# Minibinder substitutions at the interface with a histidine phosphatase family protein

The target is a histidine phosphatase family protein from Microbacteriaceae.

Target sequence: MTQLTLVRHGQTDWNAARRIQGASDIPLNDTGRSQARAAARILGEREWDAVVASPLQRAYETGAVIARGLGLDEPLVVPGLAERAYGEAEGMTADDLRALFPGGIEGERIPGCETRAEVVARATEALLEVAERFPDQRVIVATHGAVIGSLLRALSEDALPPQGITVGNGSRHDFAIVDGALRIVAFDDSGDVVVVDADLDDVLSPTAP

Starting minibinder sequence: MSELDREFEEFMQKLYPIMPESIEKFMELAREYFRSRGVELSEEEEADLIYGFRMALVKVIKELKAEYEKLKQ

This is the structural model for those sequences.
Amino acid sequence: MTQLTLVRHGQTDWNAARRIQGASDIPLNDTGRSQARAAARILGEREWDAVVASPLQRAYETGAVIARGLGLDEPLVVPGLAERAYGEAEGMTADDLRALFPGGIEGERIPGCETRAEVVARATEALLEVAERFPDQRVIVATHGAVIGSLLRALSEDALPPQGITVGNGSRHDFAIVDGALRIVAFDDSGDVVVVDADLDDVLSPTAP
Amino acid sequence: MSELDREFEEFMQKLYPIMPESIEKFMELAREYFRSRGVELSEEEEADLIYGFRMALVKVIKELKAEYEKLKQ
Repeated sequence: MTQLTLVRHGQTDWNAARRIQGASDIPLNDTGRSQARAAARILGEREWDAVVASPLQRAYETGAVIARGLGLDEPLVVPGLAERAYGEAEGMTADDLRALFPGGIEGERIPGCETRAEVVARATEALLEVAERFPDQRVIVATHGAVIGSLLRALSEDALPPQGITVGNGSRHDFAIVDGALRIVAFDDSGDVVVVDADLDDVLSPTAP
Repeated sequence: MSELDREFEEFMQKLYPIMPESIEKFMELAREYFRSRGVELSEEEEADLIYGFRMALVKVIKELKAEYEKLKQ
């Protein structure tokens, strides 16, 4: 079975400003690079065979920092691991959304915005392809909060992440491919969780009050 | 946060409530006009008008923020 550890990229200036990033190609900031180095140190307590990454620079650079810290080849780029596109909502804060899209991401017609189901479908396909490329190997996957969060929700029937807990920058989540199916092995709720996206997740959640 | 950033945020907080208010006023005037021509807008037609106006507001807000970013430079 292929073991997959999904890592949310380090902080960007848009994370710090609480702005939706989506497909917008925002680079890591200095905090984000430090988070990637810290992730590499923690991951270095285990053995790894490869790093793969989203094509977006914040995730690719996180993966590259980790790969260098572990003595691995540069990340293989996997397009299906890109963040959820938010289209016209990209760059917006929670206040922007409340003023311009009062029904929220899921309740409004927003040009260029992917559904969560679309993200789950392409990310699952991408991870199955990674497992075919790295059979029975241990792979680090540098990707994004909405990708990880959507997969957790879909595979746990909405039990994960727990209410009030977000997928923090630099967090690590263990998955595996077992008999051609993606499965959750461990959810990371460690003290490295950054709450930069918590308000957006609350606003965007279809089950929020 | 710089004083310029604080002042811009205060401006934005005054601007945000105007957006839903402007959509409401626009639809009031649009309904009034079409009724005067003997036309009742369908739910679908109203939704399309609201959407079009909302997209214009999105564009204006993005342009406003871009002008603010130029001011910071």

All structures and binding outcomes here are predictions from modeled target–binder complexes, not measurements.

## Helix 2 and the target loop from Phe101 to Pro111

Step 1. Introduced into helix 2 of the binder, Tyr51→Glu gives a predicted affinity that is roughly conserved. The tyrosine rests against target Arg109 and Pro111, whereas the glutamate forms a salt bridge with Arg109 and still touches Pro111. Binder Met19 and Pro20 also gain contact with target Ala99, and binder Ala47 with target Arg109. The new charge pair may only offset the lost aromatic surface. The starting design remains the reference, the best design so far, on which the next substitution is made.

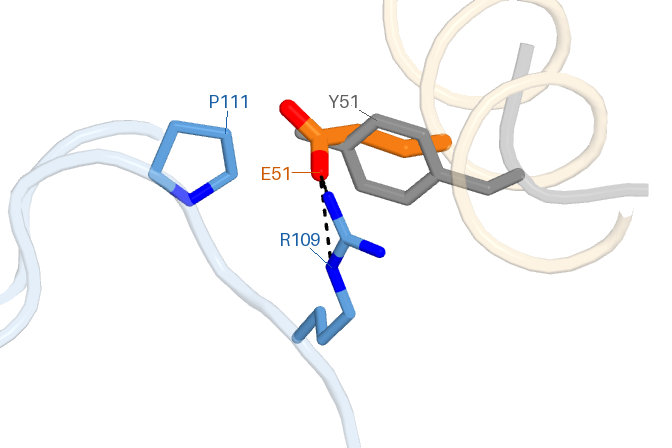
Tyr51→Glu beside target Arg109 and Pro111, with the old side chain in gray, the new one in orange and target residues in blue. Here and below, any dashes link polar atoms that lie close in one sampled model; a bond that most other predictions lack is treated as absent in the text.

Step 2. In the computational screen, Met55→Arg in helix 2 is predicted to weaken binding greatly. The methionine lies against target Phe101 and Pro111, and the arginine variant cannot be placed reliably on the target. A likely reason is that this nonpolar patch accommodates a flexible hydrophobic side chain much more readily than a charged one. Met55 is retained.

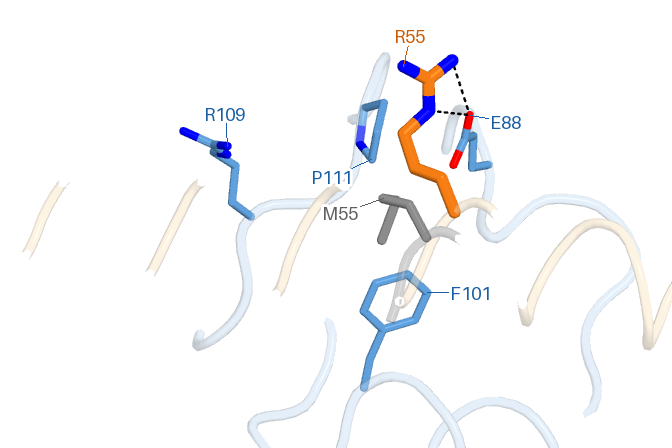
Met55→Arg with target Glu88, Phe101, Arg109 and Pro111.

Step 3. As a result of Arg54→Gln in helix 2, predicted affinity increases greatly. The arginine hydrogen-bonds to the backbone of target Leu100, contacts Leu100 and Phe101, and forms a salt bridge with Glu108. Glutamine keeps the backbone bond and the Phe101 contact, gives up the packing against Leu100, and meets Glu108 through a hydrogen bond. Binder Met19 and Pro20 gain contact with target Ala99.

The contacts do not fully explain so large a gain. A smaller, neutral amide may be easier to bury here while still satisfying the polar groups around it. This variant becomes the reference.

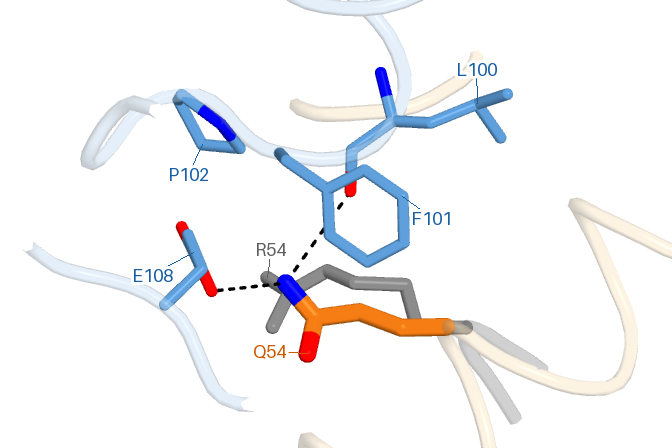
Arg54→Gln with target Leu100, Phe101, Pro102 and Glu108.

## Around target Asp96

Step 4. Tyr16→Phe in helix 1 is flagged by the prediction as probably binding more loosely than the reference. Both rings lie against target Asp95, Asp96 and Ala99, but phenylalanine lacks the hydroxyl that hydrogen-bonds to Asp96. Since the other contacts persist, the loss of that bond is the likely cost, and Tyr16 stays.

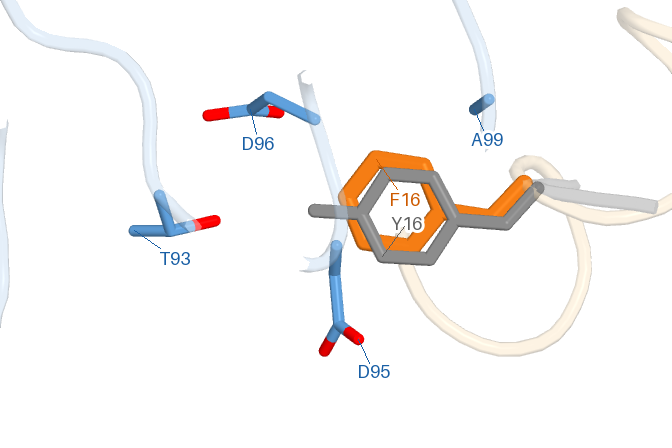
Tyr16→Phe with target Thr93, Asp95, Asp96 and Ala99.

Step 5. For Lys65→His in helix 2, the computed result is much weaker binding to the target. The lysine forms a salt bridge with target Asp96, while the histidine variant yields no trustworthy bound arrangement. Histidine is shorter and mostly uncharged at neutral pH, so it probably cannot replace that ion pair. The reference keeps Lys65.

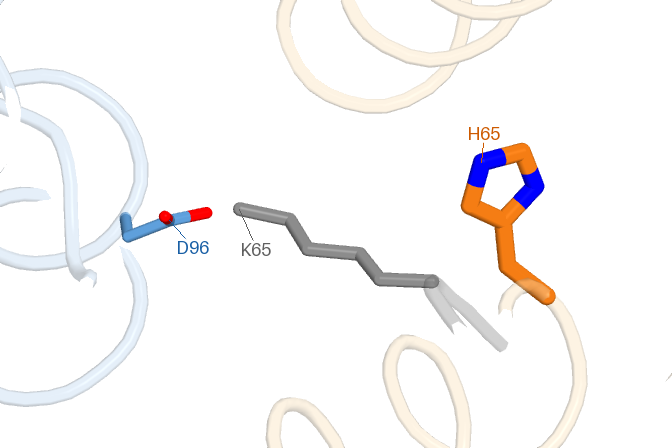
Lys65→His laid onto the earlier design's pose, with target Asp96.

## Around target Glu108 and Arg109

Step 6. Introduced into the reference that now carries Gln54, Tyr51→Glu gives an improved predicted affinity. As in step 1, glutamate replaces the ring's contact with target Arg109 by a salt bridge and stays against Pro111. Binder Pro20 gains contact with target Pro102, and binder Met55 with target Glu88, while binder Lys62 loses its hydrogen bond to the Glu88 backbone.

The backgrounds of steps 1 and 6 differ only at binder position 54, so the value of Glu51 appears to depend on that neighbor. One possibility is that Arg54, a helical turn away, competes for the glutamate's charge in a way that glutamine does not. The design with Tyr51→Glu + Arg54→Gln becomes the reference.

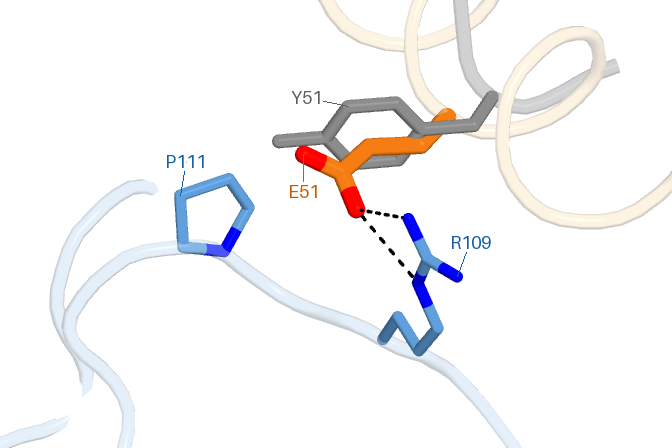
Tyr51→Glu with target Arg109 and Pro111.

Step 7. In the screen, Gln54→Tyr is predicted to weaken binding sharply. Glutamine hydrogen-bonds to the target's Leu100 backbone and to Glu108 while touching Phe101. The tyrosine complex is too uncertain for its contacts to be read, but a bulky, rigid ring plausibly cannot fit the same space or reproduce the amide's bonding geometry. Gln54 is retained.

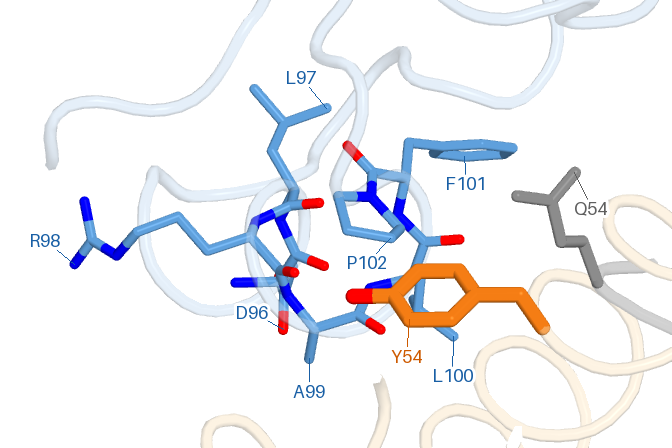
Gln54→Tyr laid onto the earlier design's pose, with target residues Asp96 through Pro102.

## Along the target helix from Asp95 to Leu100

Step 8. As a result of Lys65→Ser, computed affinity decreases greatly. The salt bridge to target Asp96 disappears, and serine makes no persistent contact with the target. Binder Leu57 gains contact with target Leu100 as binder Val58 loses it, and binder Pro20 parts from target Pro102. Together with the histidine result, this suggests that position 65 needs reach and positive charge, and that polarity alone is insufficient. Lys65 stays.

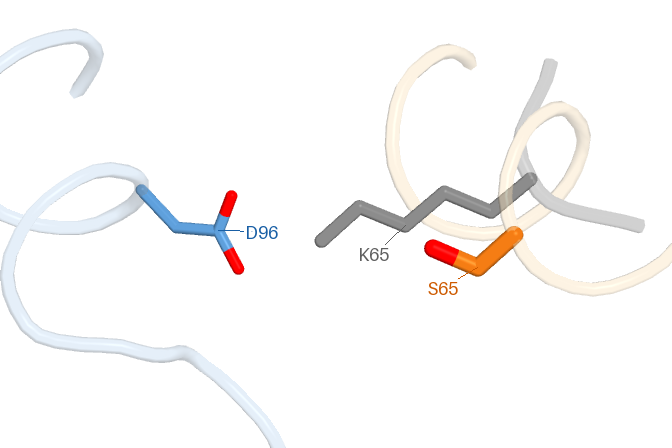
Lys65→Ser with target Asp96.

Step 9. Pro20→Ala in helix 1 is flagged as probably indistinguishable from the reference in predicted binding. Proline touches target Ala99 and Pro102, whereas alanine reaches only Ala99. Binder Ile23 and Leu57 pick up contact with target Leu100, and binder Met19 loses its contact with target Ala99. These small nonpolar gains and losses may cancel, and the reference keeps Pro20.

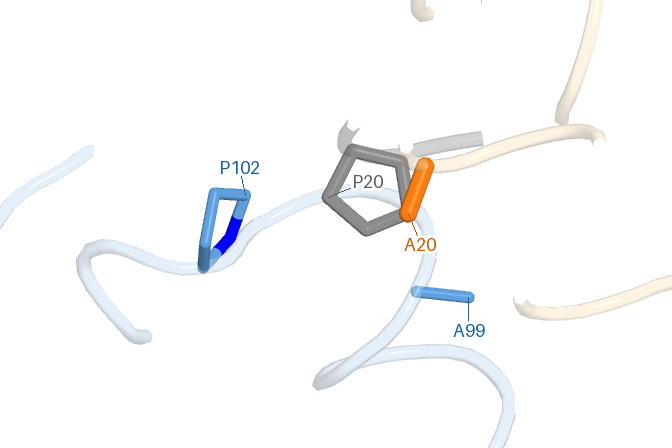
Pro20→Ala with target Ala99 and Pro102.

Step 10. The computed effect of Tyr16→His is weaker binding to the target. Histidine preserves the contacts with target Asp95, Asp96 and Ala99, including a hydrogen bond to Asp96, so the local contacts do not explain the result.

Elsewhere, binder Lys65 gains a hydrogen bond to the backbone of target Gly91 but also approaches the like charge of target Arg19. Binder Leu57 meets target Leu100, and binder Pro20 loses target Pro102. The smaller ring may make its bond only at the price of a less favorable fit overall. Tyr16 is retained.

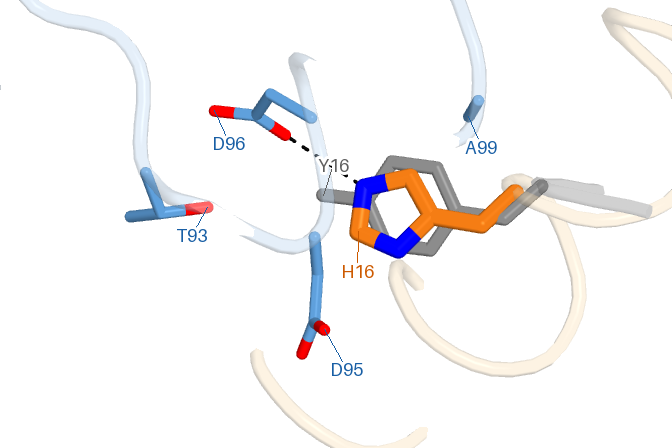
Tyr16→His with target Thr93, Asp95, Asp96 and Ala99.

Step 11. Introduced into helix 1, Met19→Ile improves the modeled affinity. In the reference, methionine touches only target Ala99, while isoleucine lies against both Ala99 and Leu100. No other contacts change. The branched, less flexible side chain probably covers this nonpolar stretch of the target helix better and gives up less freedom on binding. Ile19 joins Glu51 and Gln54 in the new reference.

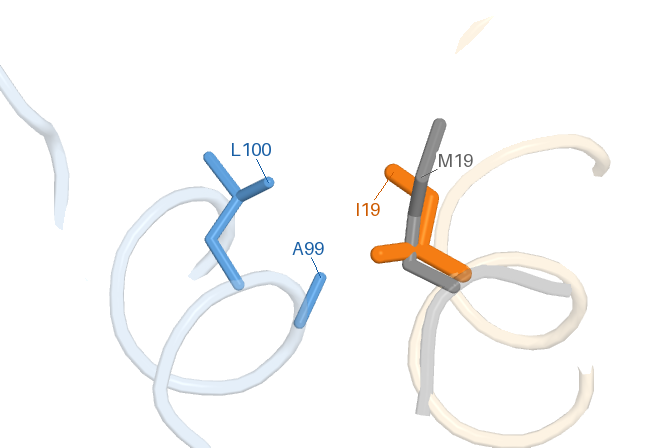
Met19→Ile with target Ala99 and Leu100.

## The target surface from Glu88 to Phe101

Step 12. In the screen, Lys62→Met in helix 2 is predicted to weaken binding. The lysine forms a salt bridge with target Glu88, whereas methionine settles against target Met92. The side chains are similar in length, so the result suggests that a new hydrophobic contact does not repay the lost charge pairing. Lys62 stays.

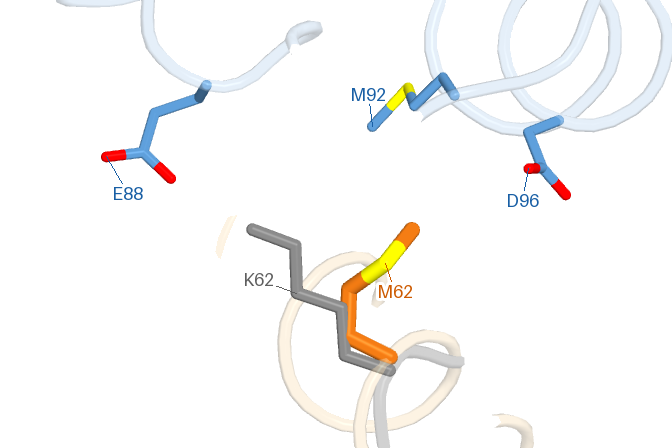
Lys62→Met with target Glu88, Met92 and Asp96.

Step 13. As a result of Gln54→Val, predicted affinity falls steeply. Valine still touches target Phe101, but its side chain cannot make glutamine's hydrogen bonds to the Leu100 backbone and Glu108. Binder Ile61 also loses contact with target Leu100. Across arginine, glutamine, tyrosine and valine, the site appears to prefer a slender, neutral hydrogen-bond donor. The reference is unchanged.

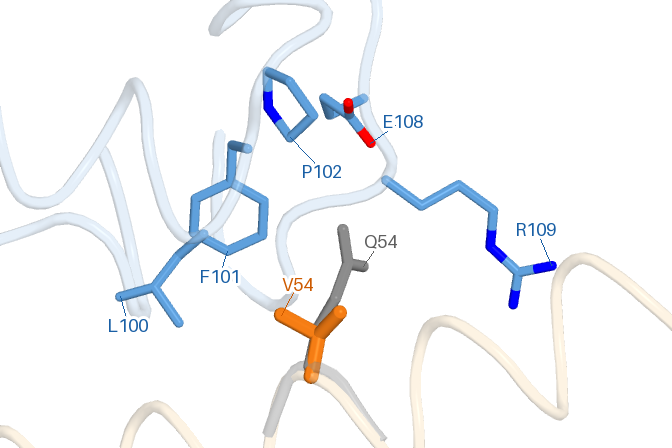
Gln54→Val with target Leu100, Phe101, Pro102, Glu108 and Arg109.

Step 14. Tyr16→Leu is flagged by the prediction as a probably looser binder than the reference. Leucine keeps contact with target Asp95 and Ala99 but neither touches nor hydrogen-bonds to Asp96. Binder Gln13 loses its hydrogen bond to target Asp95, and binder Glu9 no longer sits near that residue's like charge. Any relief of repulsion seems too small to compensate. Tyr16 stays, probably because none of the tested replacements offers both its long aromatic shape and its terminal donor.

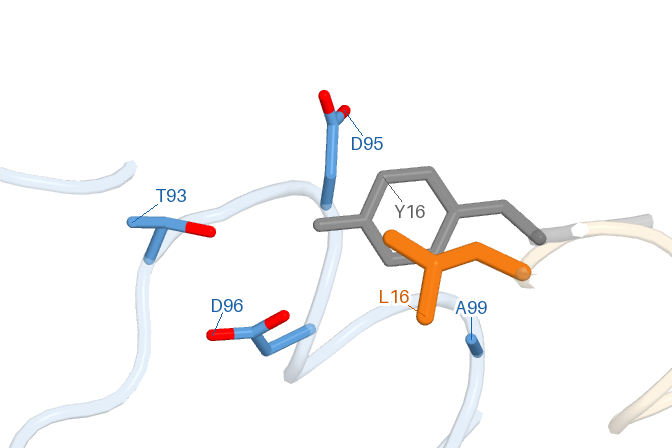
Tyr16→Leu with target Thr93, Asp95, Asp96 and Ala99.

Step 15. For Val58→Leu in helix 2, the computation gives weaker binding to the target. Valine sits among target Met92, Leu100 and Phe101. Leucine keeps Met92 and Leu100, but loses Phe101 and touches Glu88. The longer side chain seems to fit this hydrophobic cluster less well, exchanging an aromatic neighbor for a charged one. Val58 is retained.

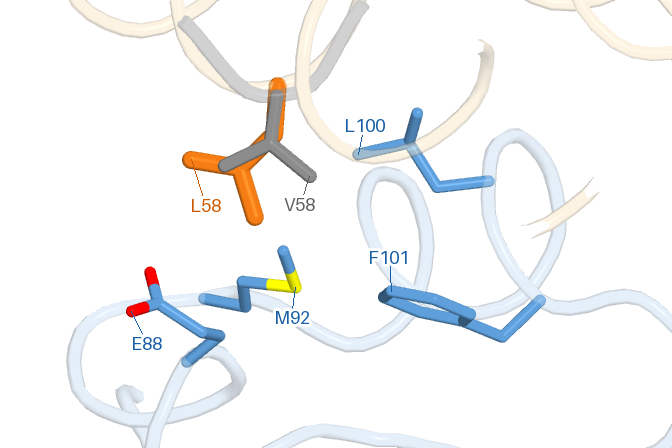
Val58→Leu with target Glu88, Met92, Leu100 and Phe101.

## The interface as a whole

The best design of the series carries Met19→Ile + Tyr51→Glu + Arg54→Gln. It is predicted to bind far better than the starting design, and its interface is modeled with confidence.

Final sequence: MSELDREFEEFMQKLYPIIPESIEKFMELAREYFRSRGVELSEEEEADLIEGFQMALVKVIKELKAEYEKLKQ

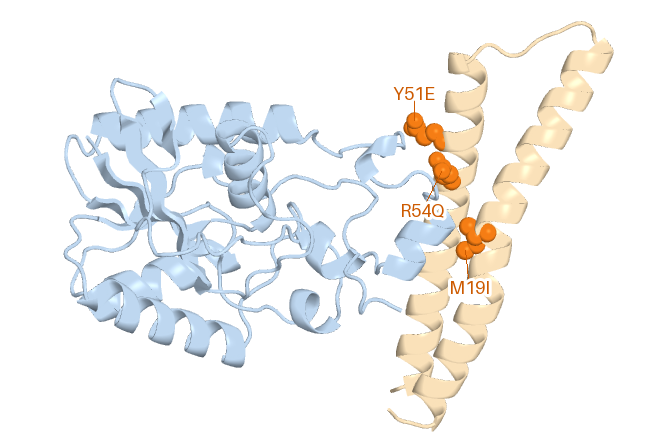
The whole final complex, with the target in pale blue, the binder in pale orange and the side chains that differ from the start as orange spheres.

The predictions favor a binder that covers the target's nonpolar surface with hydrophobic side chains of matching shape. Binder Ile19 meets target Ala99 and Leu100, binder Met55 meets Phe101 and Pro111, and the compact binder Val58 fits among Met92, Leu100 and Phe101. Position 20 accepts either proline or alanine.

Around this surface, they favor specific polar partners: a neutral glutamine at 54 for the target's Leu100 backbone and Glu108, a tyrosine at 16 for Asp96, and lysines at 62 and 65 for Glu88 and Asp96, respectively. With Gln54 in place, they also favor glutamate at 51, which pairs with target Arg109 alongside binder Glu44 and Asp48.

The largest predicted penalties come from placing arginine at 55, replacing Lys65 with a shorter, uncharged residue, or putting a positive, bulky aromatic or short nonpolar side chain at 54. The predictions also disfavor phenylalanine, histidine or leucine at 16, the larger leucine at 58, and trading the salt bridge at 62 for a hydrophobic contact.